The target was an RDAC family protein from Traorella, possibly a single domain of it. Its binding site spanned a helix with exposed phenylalanines, the neighbouring strands and the loops around them.

Target sequence: MAEINFSHIFDINQLFKKKEIDYSIHLFGGCSSCGAYLICEGETVERKQLEAIMNDYFKEKWLKVHLSDDLSLSVESLLK

The starting binder was an antibody Fv: VH: EVQLVESGGGLVQPGGSLRLSCAASEFKLKKYIMSWVRQAPGKGLEWVSVIAARRYIHYADSVKGRFTISRDNSKNTLYLQMNSLRAEDTGVYYCARIKRHKLDYWGQGTLVTVSS VL: DIQMTQSPSSLSASVGDRVTITCQASQDIFLFLNWYQQKPGKAPKLLIFDASDLYTGVPSRFSASGSGTDFTFTISSLQPEDIATYYCHQSGGLPLTFGQGTRLEIK

Folding the sequences together gives this model.
Amino acid sequence: MAEINFSHIFDINQLFKKKEIDYSIHLFGGCSSCGAYLICEGETVERKQLEAIMNDYFKEKWLKVHLSDDLSLSVESLLK
Amino acid sequence: EVQLVESGGGLVQPGGSLRLSCAASEFKLKKYIMSWVRQAPGKGLEWVSVIAARRYIHYADSVKGRFTISRDNSKNTLYLQMNSLRAEDTGVYYCARIKRHKLDYWGQGTLVTVSS
Amino acid sequence: DIQMTQSPSSLSASVGDRVTITCQASQDIFLFLNWYQQKPGKAPKLLIFDASDLYTGVPSRFSASGSGTDFTFTISSLQPEDIATYYCHQSGGLPLTFGQGTRLEIK
Repeated sequence: MAEINFSHIFDINQLFKKKEIDYSIHLFGGCSSCGAYLICEGETVERKQLEAIMNDYFKEKWLKVHLSDDLSLSVESLLK
Repeated sequence: EVQLVESGGGLVQPGGSLRLSCAASEFKLKKYIMSWVRQAPGKGLEWVSVIAARRYIHYADSVKGRFTISRDNSKNTLYLQMNSLRAEDTGVYYCARIKRHKLDYWGQGTLVTVSS
Repeated sequence: DIQMTQSPSSLSASVGDRVTITCQASQDIFLFLNWYQQKPGKAPKLLIFDASDLYTGVPSRFSASGSGTDFTFTISSLQPEDIATYYCHQSGGLPLTFGQGTRLEIK
């Protein structure tokens, strides 16, 4: 199972901040293997747009994320 | 100005129960992770619990099964139900807002004393 | 759990002195480290977030650096109003954990 770690979380949060996107990404239960979710702290943004921004970052890590309607993330490895 | 005001602290015997409230103004609780943090007299800060959207709820091991965090979005109020209280639960309880991984606003705290 | 160890536990310094406090994490937390100031009888107040970024309204004599496991907090020229206990806090993982605090006093 692919995992998101602290550096991924930090980088996405910085990317959202730089783009003035009022969302932050957080780990479930505080462990990298538990998955992640987004919190909206301001104006809403389309999930597909958020997903595309995150996947531009993650493709260079050989990862892909899917953002559900409850703002939870699932992650898969692009390595086979 | 963002304000968080705790209430509901007091003196309670071991095994007793208490419910803390935290009223928020100038922001909507539902949009943030909210946290309880406590501090025993003369001691450091100890995280107690967090609640976020979609019932993402977590507790410190020391309080699991005894404490319940909740919120009422219509009253913009955070709660901490504390059951089976012990002497080591004595301290000042702060509510705090988490924004982008930082505790940027704290209430004044409410004192809970657990003593026979 | 990620343990945070502050050093020293207390210190006494004169107005104008440079004060340094360290914080060590038991595992790599990248840049998820914040610093808080707590004056007697008051709630903690955020000073520094993301290891080195000053929070709005915080005087420039406060600074911090570090990444991974080793972090440093500095007051460049101690002022009387800086009497407080200072806490580091790892903000990335649950349980959220604080250092034990450093009590700072003026000689």

The target's helix presented Phe6, Ile9 and Phe10, followed by the polar Asn13 and Lys17, while its strands offered His26, Leu27, Phe28, Tyr37 and Ile39. Binder residues are labelled heavy or light here, and numbered sequentially along each chain. Nothing was measured in a laboratory: all structures and outcomes were computed.

## Light F49L

Light F49L yielded a binder predicted to grip the target less firmly than the starting design. Light Phe49, a framework residue, only grazed the target's Lys17, and leucine made no lasting contact. So marginal a contact did little to explain the loss. The starting design remained the current lead.

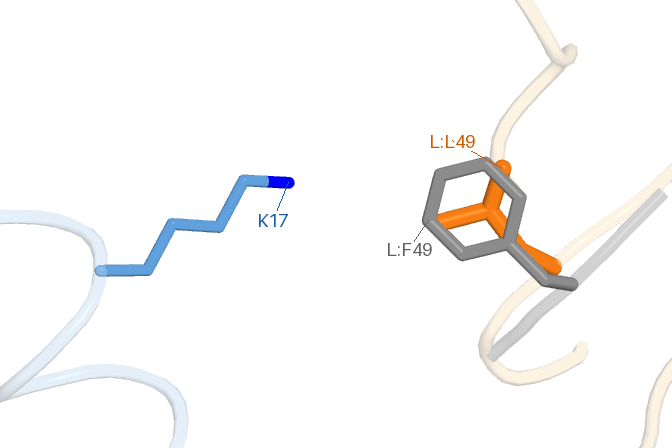
Light F49L beside target Lys17, with the old side chain in gray, the new one in orange and the target in blue. Here and below, any dashes link polar atoms that lie close in one sampled model; some don't hold up in repeat predictions, and the text doesn't count them.

## Light L94Y

With light L94Y, the binder was predicted to hold the target more firmly. In CDR-L3, light Leu94 had rested against the target's Gly29. Tyrosine lay against target His26 and Phe28 and hydrogen-bonded to His26, while its backbone bonded to those of Leu27 and Gly29. Heavy Ala52 and His58 also gained contacts with target Ile39 and Phe28, respectively. An aromatic ring with a polar tip probably suited a strand offering both ring surfaces and a hydrogen-bond partner. This mutant became the current lead.

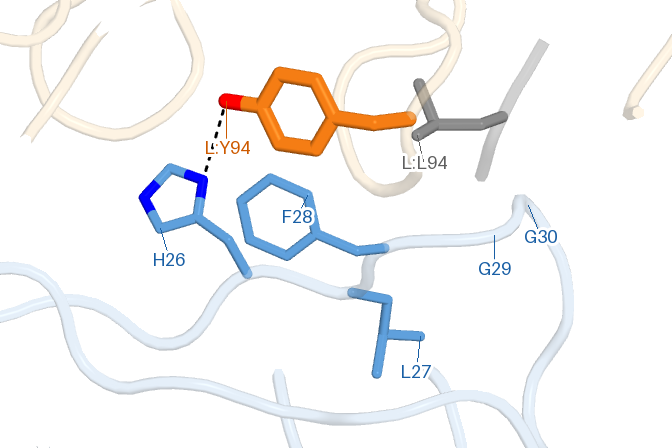
Light L94Y with target His26, Leu27, Phe28, Gly29 and Gly30.

## Light I29F

In the light I29F mutant, the modelled interaction was greatly weakened, and the lead stood. Either side chain at this CDR-L1 position merely brushed the target's Phe6. The losses lay elsewhere: heavy Tyr56 gave up a hydrogen bond to the backbone of target Asp70, heavy Arg100 left target Lys17, and light Ile2 left Phe6. The bulkier ring may have reshaped the loop and shifted the binder.

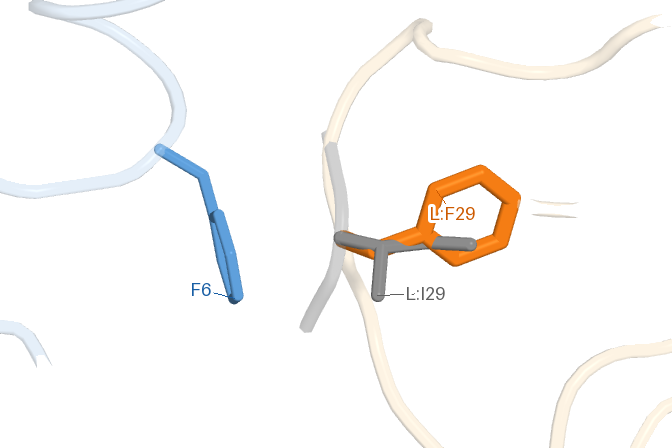
Light I29F near target Phe6.

## Heavy R100Y

The heavy R100Y mutant was expected to bind far worse than the current lead. In CDR-H3, heavy Arg100 had lain against the target's Lys17 and hydrogen-bonded to the backbone of Ile21 and Tyr23. Tyrosine traded these for a hydrogen bond to target Asp22 and packing against Glu41, keeping its own backbone bond to Glu41. A rigid ring apparently could not replace a long, flexible donor reaching for backbone carbonyls.

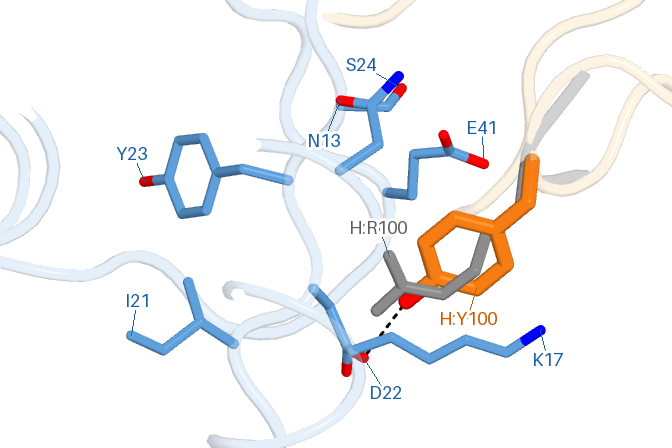
Heavy R100Y among target Lys17, Ile21, Asp22, Tyr23 and Glu41.

## Light F32P

Summed up briefly, the prediction for light F32P was far worse. Light Phe32 in CDR-L1 had nestled against Phe6, Ile9 and Phe10 on the target's helix. The mutant could not be placed reliably, so its contacts were unknown. Proline removed a broad hydrophobic surface and restricted the backbone, and either change could have been responsible.

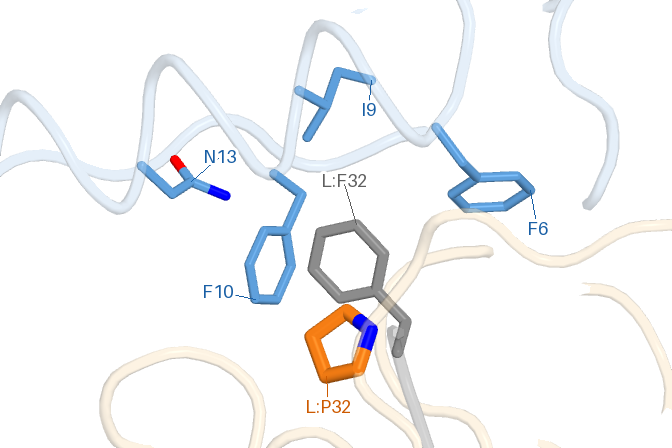
Light F32P, laid onto the earlier design's pose, with target Phe6, Ile9, Phe10 and Asn13.

## Light G92R

Light G92R gave a binder with a much looser predicted grip than the current lead. Light Gly92 in CDR-L3 had sat just within reach of the target's Phe6 and Leu27. With arginine, no trustworthy arrangement of the complex emerged. A long, charged side chain plausibly found neither room nor a partner beside these hydrophobic residues.

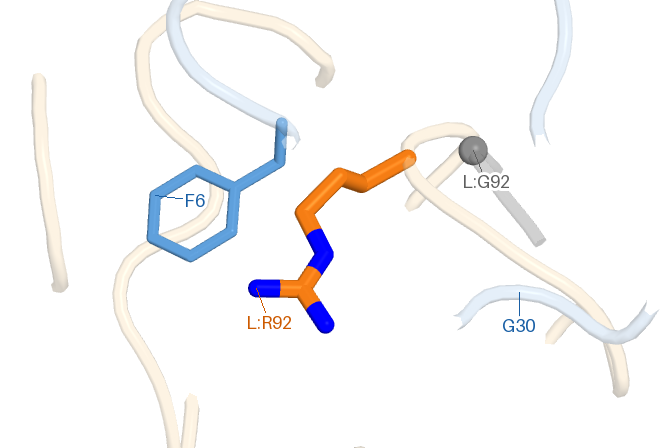
Light G92R with target Phe6 and Gly30.

## Light L31I

With light L31I, the modelled binder held the target far less firmly. Light Leu31 in CDR-L1 had leaned on the target's Phe10, whereas the mutant's placement was uncertain. Isoleucine is the same size as leucine but branches closer to the backbone, which suggested that shape mattered here as well as hydrophobicity.

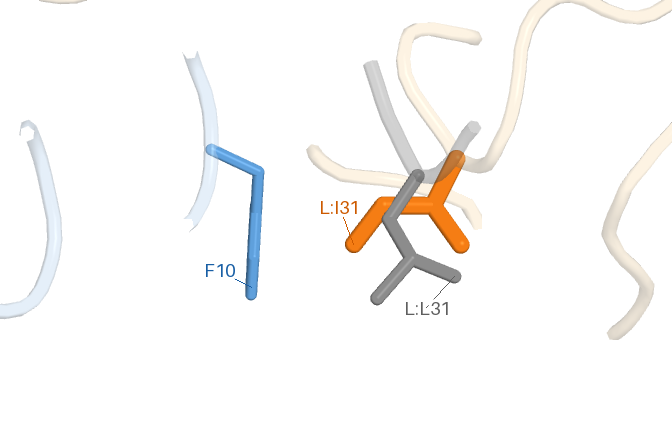
Light L31I beside target Phe10.

## Light G93I

In the light G93I mutant, the computed interaction was strengthened. Light Gly93 in CDR-L3 had only skimmed the target's Phe6 and Leu27; isoleucine pressed against both and against Gly29, probably filling a hydrophobic gap between helix and strand. Across the interface, heavy Lys31 gained a backbone-to-backbone hydrogen bond with target Gly42 and a salt bridge with Glu43, and heavy Ile33 reached target Glu41. The mutation joined light L94Y in the current lead.

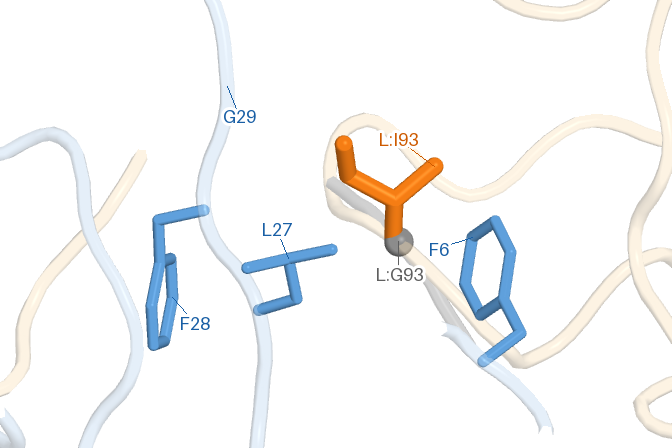
Light G93I with target Phe6, Leu27, Phe28 and Gly29.

## Heavy H58G

The heavy H58G mutant was predicted to bind about as well as the new lead. Heavy His58 in CDR-H2 had rested on the target's Phe28, which glycine scarcely reached. That contact seemed dispensable, perhaps because light Tyr94 also covered Phe28. The mutation was not carried forward.

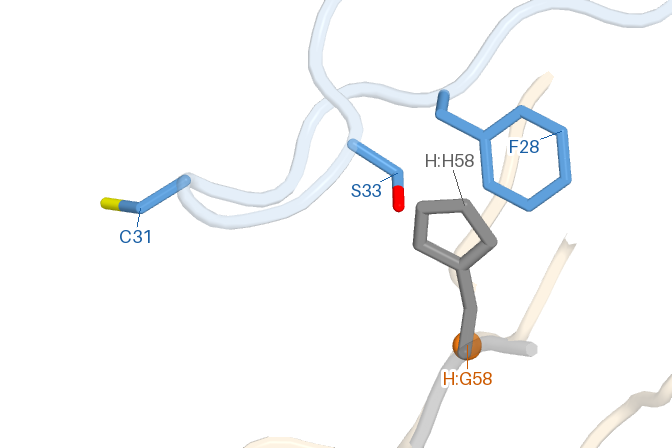
Heavy H58G with target Phe28, Cys31 and Ser33.

## Light I93L

In a word, the predicted effect of light I93L was neutral. Light Ile93 had contacted the target's Phe6, Leu27 and Gly29, whereas leucine settled against Leu27 and Phe28. This spot apparently accepted either aliphatic shape, with some exchange of partners. The lead kept isoleucine.

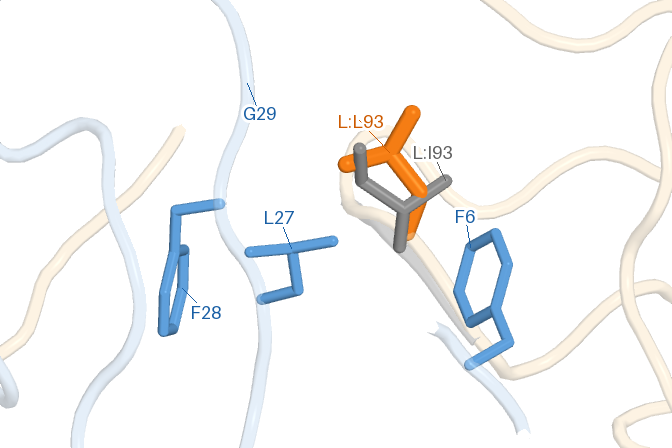
Light I93L among target Phe6, Leu27, Phe28 and Gly29.

## Light L31S

Light L31S produced a binder expected to grip far less firmly than the current lead. Serine hardly reached the target's Phe10, where leucine had packed. Heavy Lys31 lost its bonds to target Gly42 and Glu43, and heavy Ile33 left Glu41. Heavy Arg100 now met Glu41, and salt bridges linked heavy Arg55 to target Asp70 and light Asp50 to target Lys17, but these did not compensate. Together with light L31I, this pointed to a specific fit of leucine against Phe10.

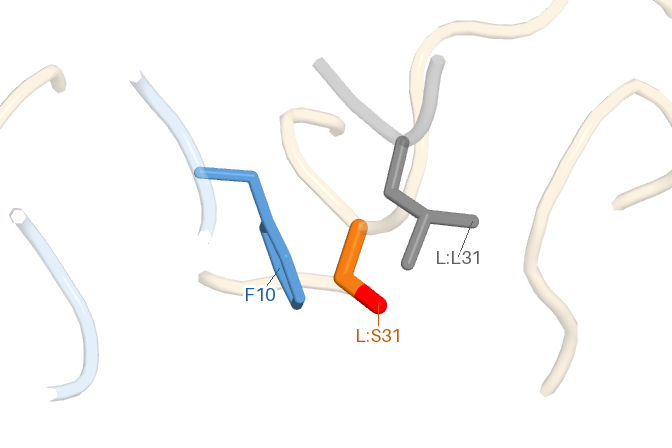
Light L31S next to target Phe10.

## Light G92R beside Ile93

With light G92R, now made in the lead containing light Ile93, the binder's predicted hold was again far weaker. Glycine had still lain at the fringe of target Phe6 and Leu27, and the mutant again lacked a dependable placement. The same result in both backgrounds suggested that arginine itself was poorly tolerated here.

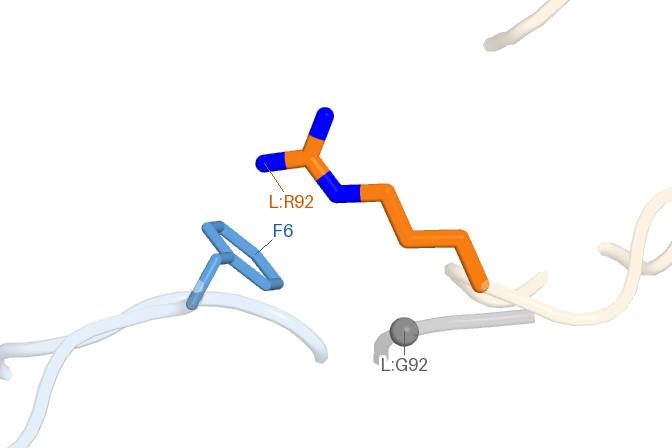
Light G92R near target Phe6.

## Heavy R100K

In the heavy R100K mutant, the predicted interaction was weakened. Lysine kept the positive charge and the hydrogen bonds to target Ile21, Tyr23 and Glu41, but lost the packing against Lys17; heavy Arg55 meanwhile came against target Asp70. Since tyrosine had also lost the Lys17 contact, arginine's flat guanidinium group may have been valuable for packing and donating hydrogen bonds at once.

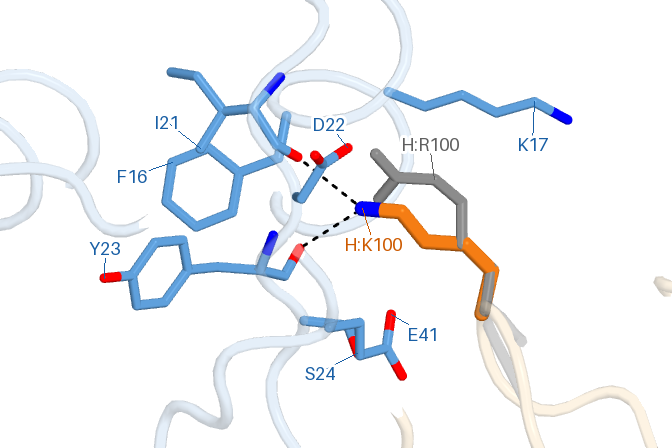
Heavy R100K with target Lys17, Ile21, Tyr23, Glu41 and their neighbours.

## Light D28N

The light D28N mutant was computed to bind far worse than the current lead. Aspartate and asparagine alike made only glancing contact from CDR-L1 with the target's Phe6. Light Asp50 and Asp53 gained salt bridges to target Lys17, and heavy Arg100 packed against target Glu41. However, heavy Ile33 lost Glu41, and heavy Lys31 lost its bonds to target Gly42 and Glu43. The binder seemed to have shifted, though the local contacts did not explain why.

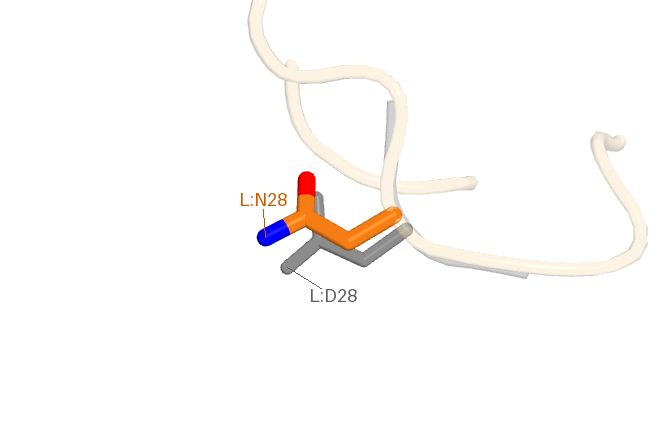
Light D28N, with the old binder laid onto the new pose and no target residue close enough to be drawn.

## Light D50F

The one-word prediction for light D50F was worse. At this CDR-L2 position, both aspartate and phenylalanine lay against the target's Phe10, so the contacts offered no clear cause. Placing another aromatic ring beside the hydrophobic helix brought no new partner, and the lead kept aspartate.

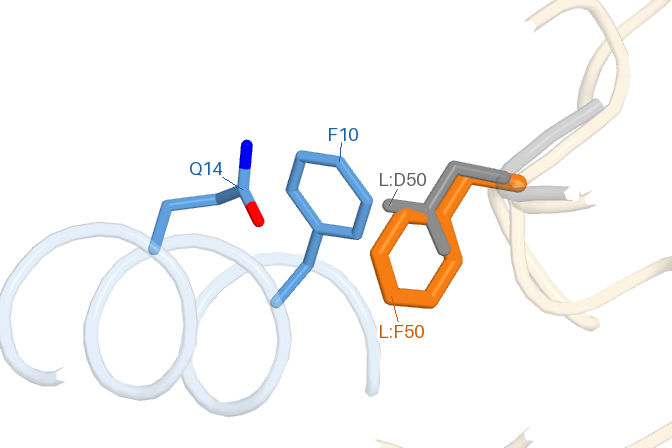
Light D50F with target Phe10 and Gln14.

## Light F49N

Light F49N yielded a binder predicted to grip about as firmly as the current lead. Asparagine lost the faint contact with target Lys17, as leucine had, while heavy Arg55 gained one with target Asp70. The ring therefore seemed unnecessary, at least in this lead, and the earlier cost of leucine remained unexplained. The mutation was not kept.

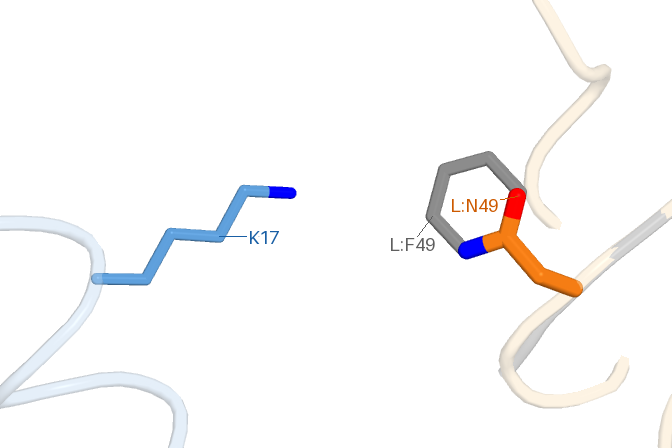
Light F49N near target Lys17.

## Heavy R55Q

With heavy R55Q, the modelled binder held the target about as firmly as before. Neither arginine nor glutamine at this CDR-H2 position engaged the target consistently. Although heavy Arg55 had reached target Asp70 in some other mutants, its charge appeared to matter little in the lead, which stayed unchanged.

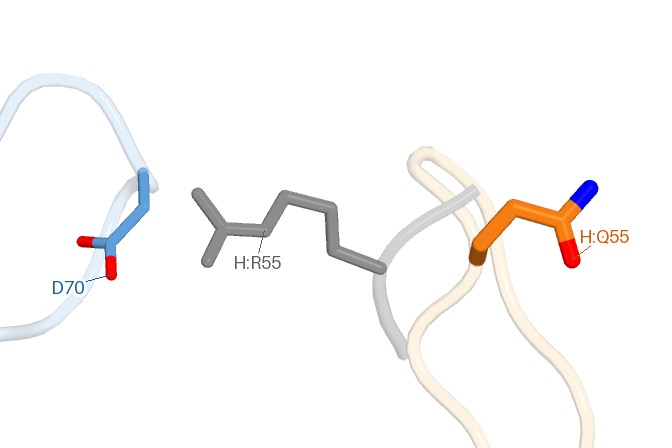
Heavy R55Q with target Asp70.

## Heavy I33Q

In the heavy I33Q mutant, the computed interaction was severely weakened. Heavy Ile33 in CDR-H1 had fitted against the target's His26, Ile39 and Glu41. Glutamine still touched Ile39 and hydrogen-bonded to His26 and Tyr37. Heavy Lys31 lost its bonds to target Gly42 and Glu43, and heavy Tyr56 moved from target Ile39 to Phe28. Heavy Arg55 gained a salt bridge to target Asp70, and heavy His101 a hydrogen bond to target His26. The new polar contacts presumably could not repay the lost packing and the cost of stripping water from an amide.

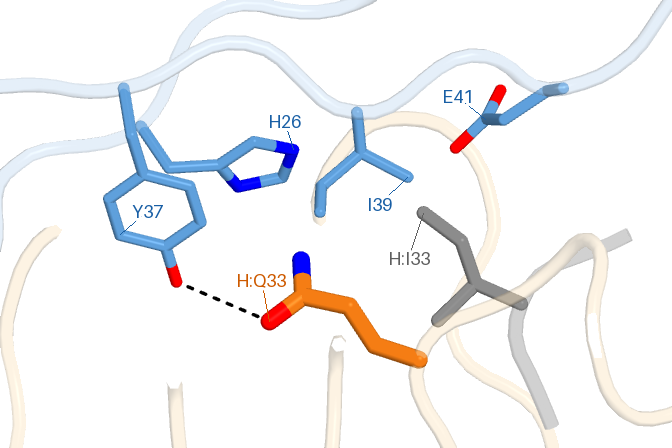
Heavy I33Q among target His26, Tyr37, Ile39 and Glu41.

## The final design and what the target favored

The best design carried light G93I + L94Y. It was predicted to bind far better than the starting design, with a confidently modelled interface.

Final sequence: VH: EVQLVESGGGLVQPGGSLRLSCAASEFKLKKYIMSWVRQAPGKGLEWVSVIAARRYIHYADSVKGRFTISRDNSKNTLYLQMNSLRAEDTGVYYCARIKRHKLDYWGQGTLVTVSS VL: DIQMTQSPSSLSASVGDRVTITCQASQDIFLFLNWYQQKPGKAPKLLIFDASDLYTGVPSRFSASGSGTDFTFTISSLQPEDIATYYCHQSGIYPLTFGQGTRLEIK

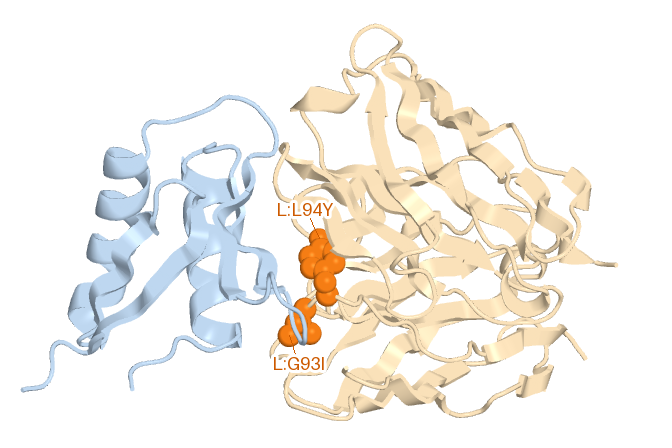
The whole final complex, with the target in pale blue, the binder in pale orange and the side chains that differ from the start as orange spheres.

The predictions favored hydrophobic cover for the target's helix at Phe6, Ile9 and Phe10, supplied by light Phe30, Leu31 and Phe32. Along the target strand from His26 to the loop at Gly29, they favored an aliphatic residue at light 93, either isoleucine or leucine, and a tyrosine at light 94 that combined packing with hydrogen bonding.

On the heavy chain, they favored nonpolar Ile33 against target His26 and Ile39, and Arg100 against target Lys17 and the backbone of Ile21 and Tyr23. Heavy Lys31, Ala52, Tyr56 and His101 also lined the interface but, like light Phe30, were never mutated. Heavy 55 accepted glutamine, heavy 58 glycine, and light 49 asparagine, though not leucine in the starting design.

The predictions argued against arginine at light 92, proline at light 32, isoleucine or serine at light 31, and phenylalanine at light 29 or 50. They also disfavored glutamine at heavy 33, tyrosine at heavy 100, and even the conservative-looking heavy R100K and light D28N. Overall, they favored closely fitted nonpolar side chains and hydrogen bonds to the target's backbone, and added polar contacts did not make up for disturbing that fit.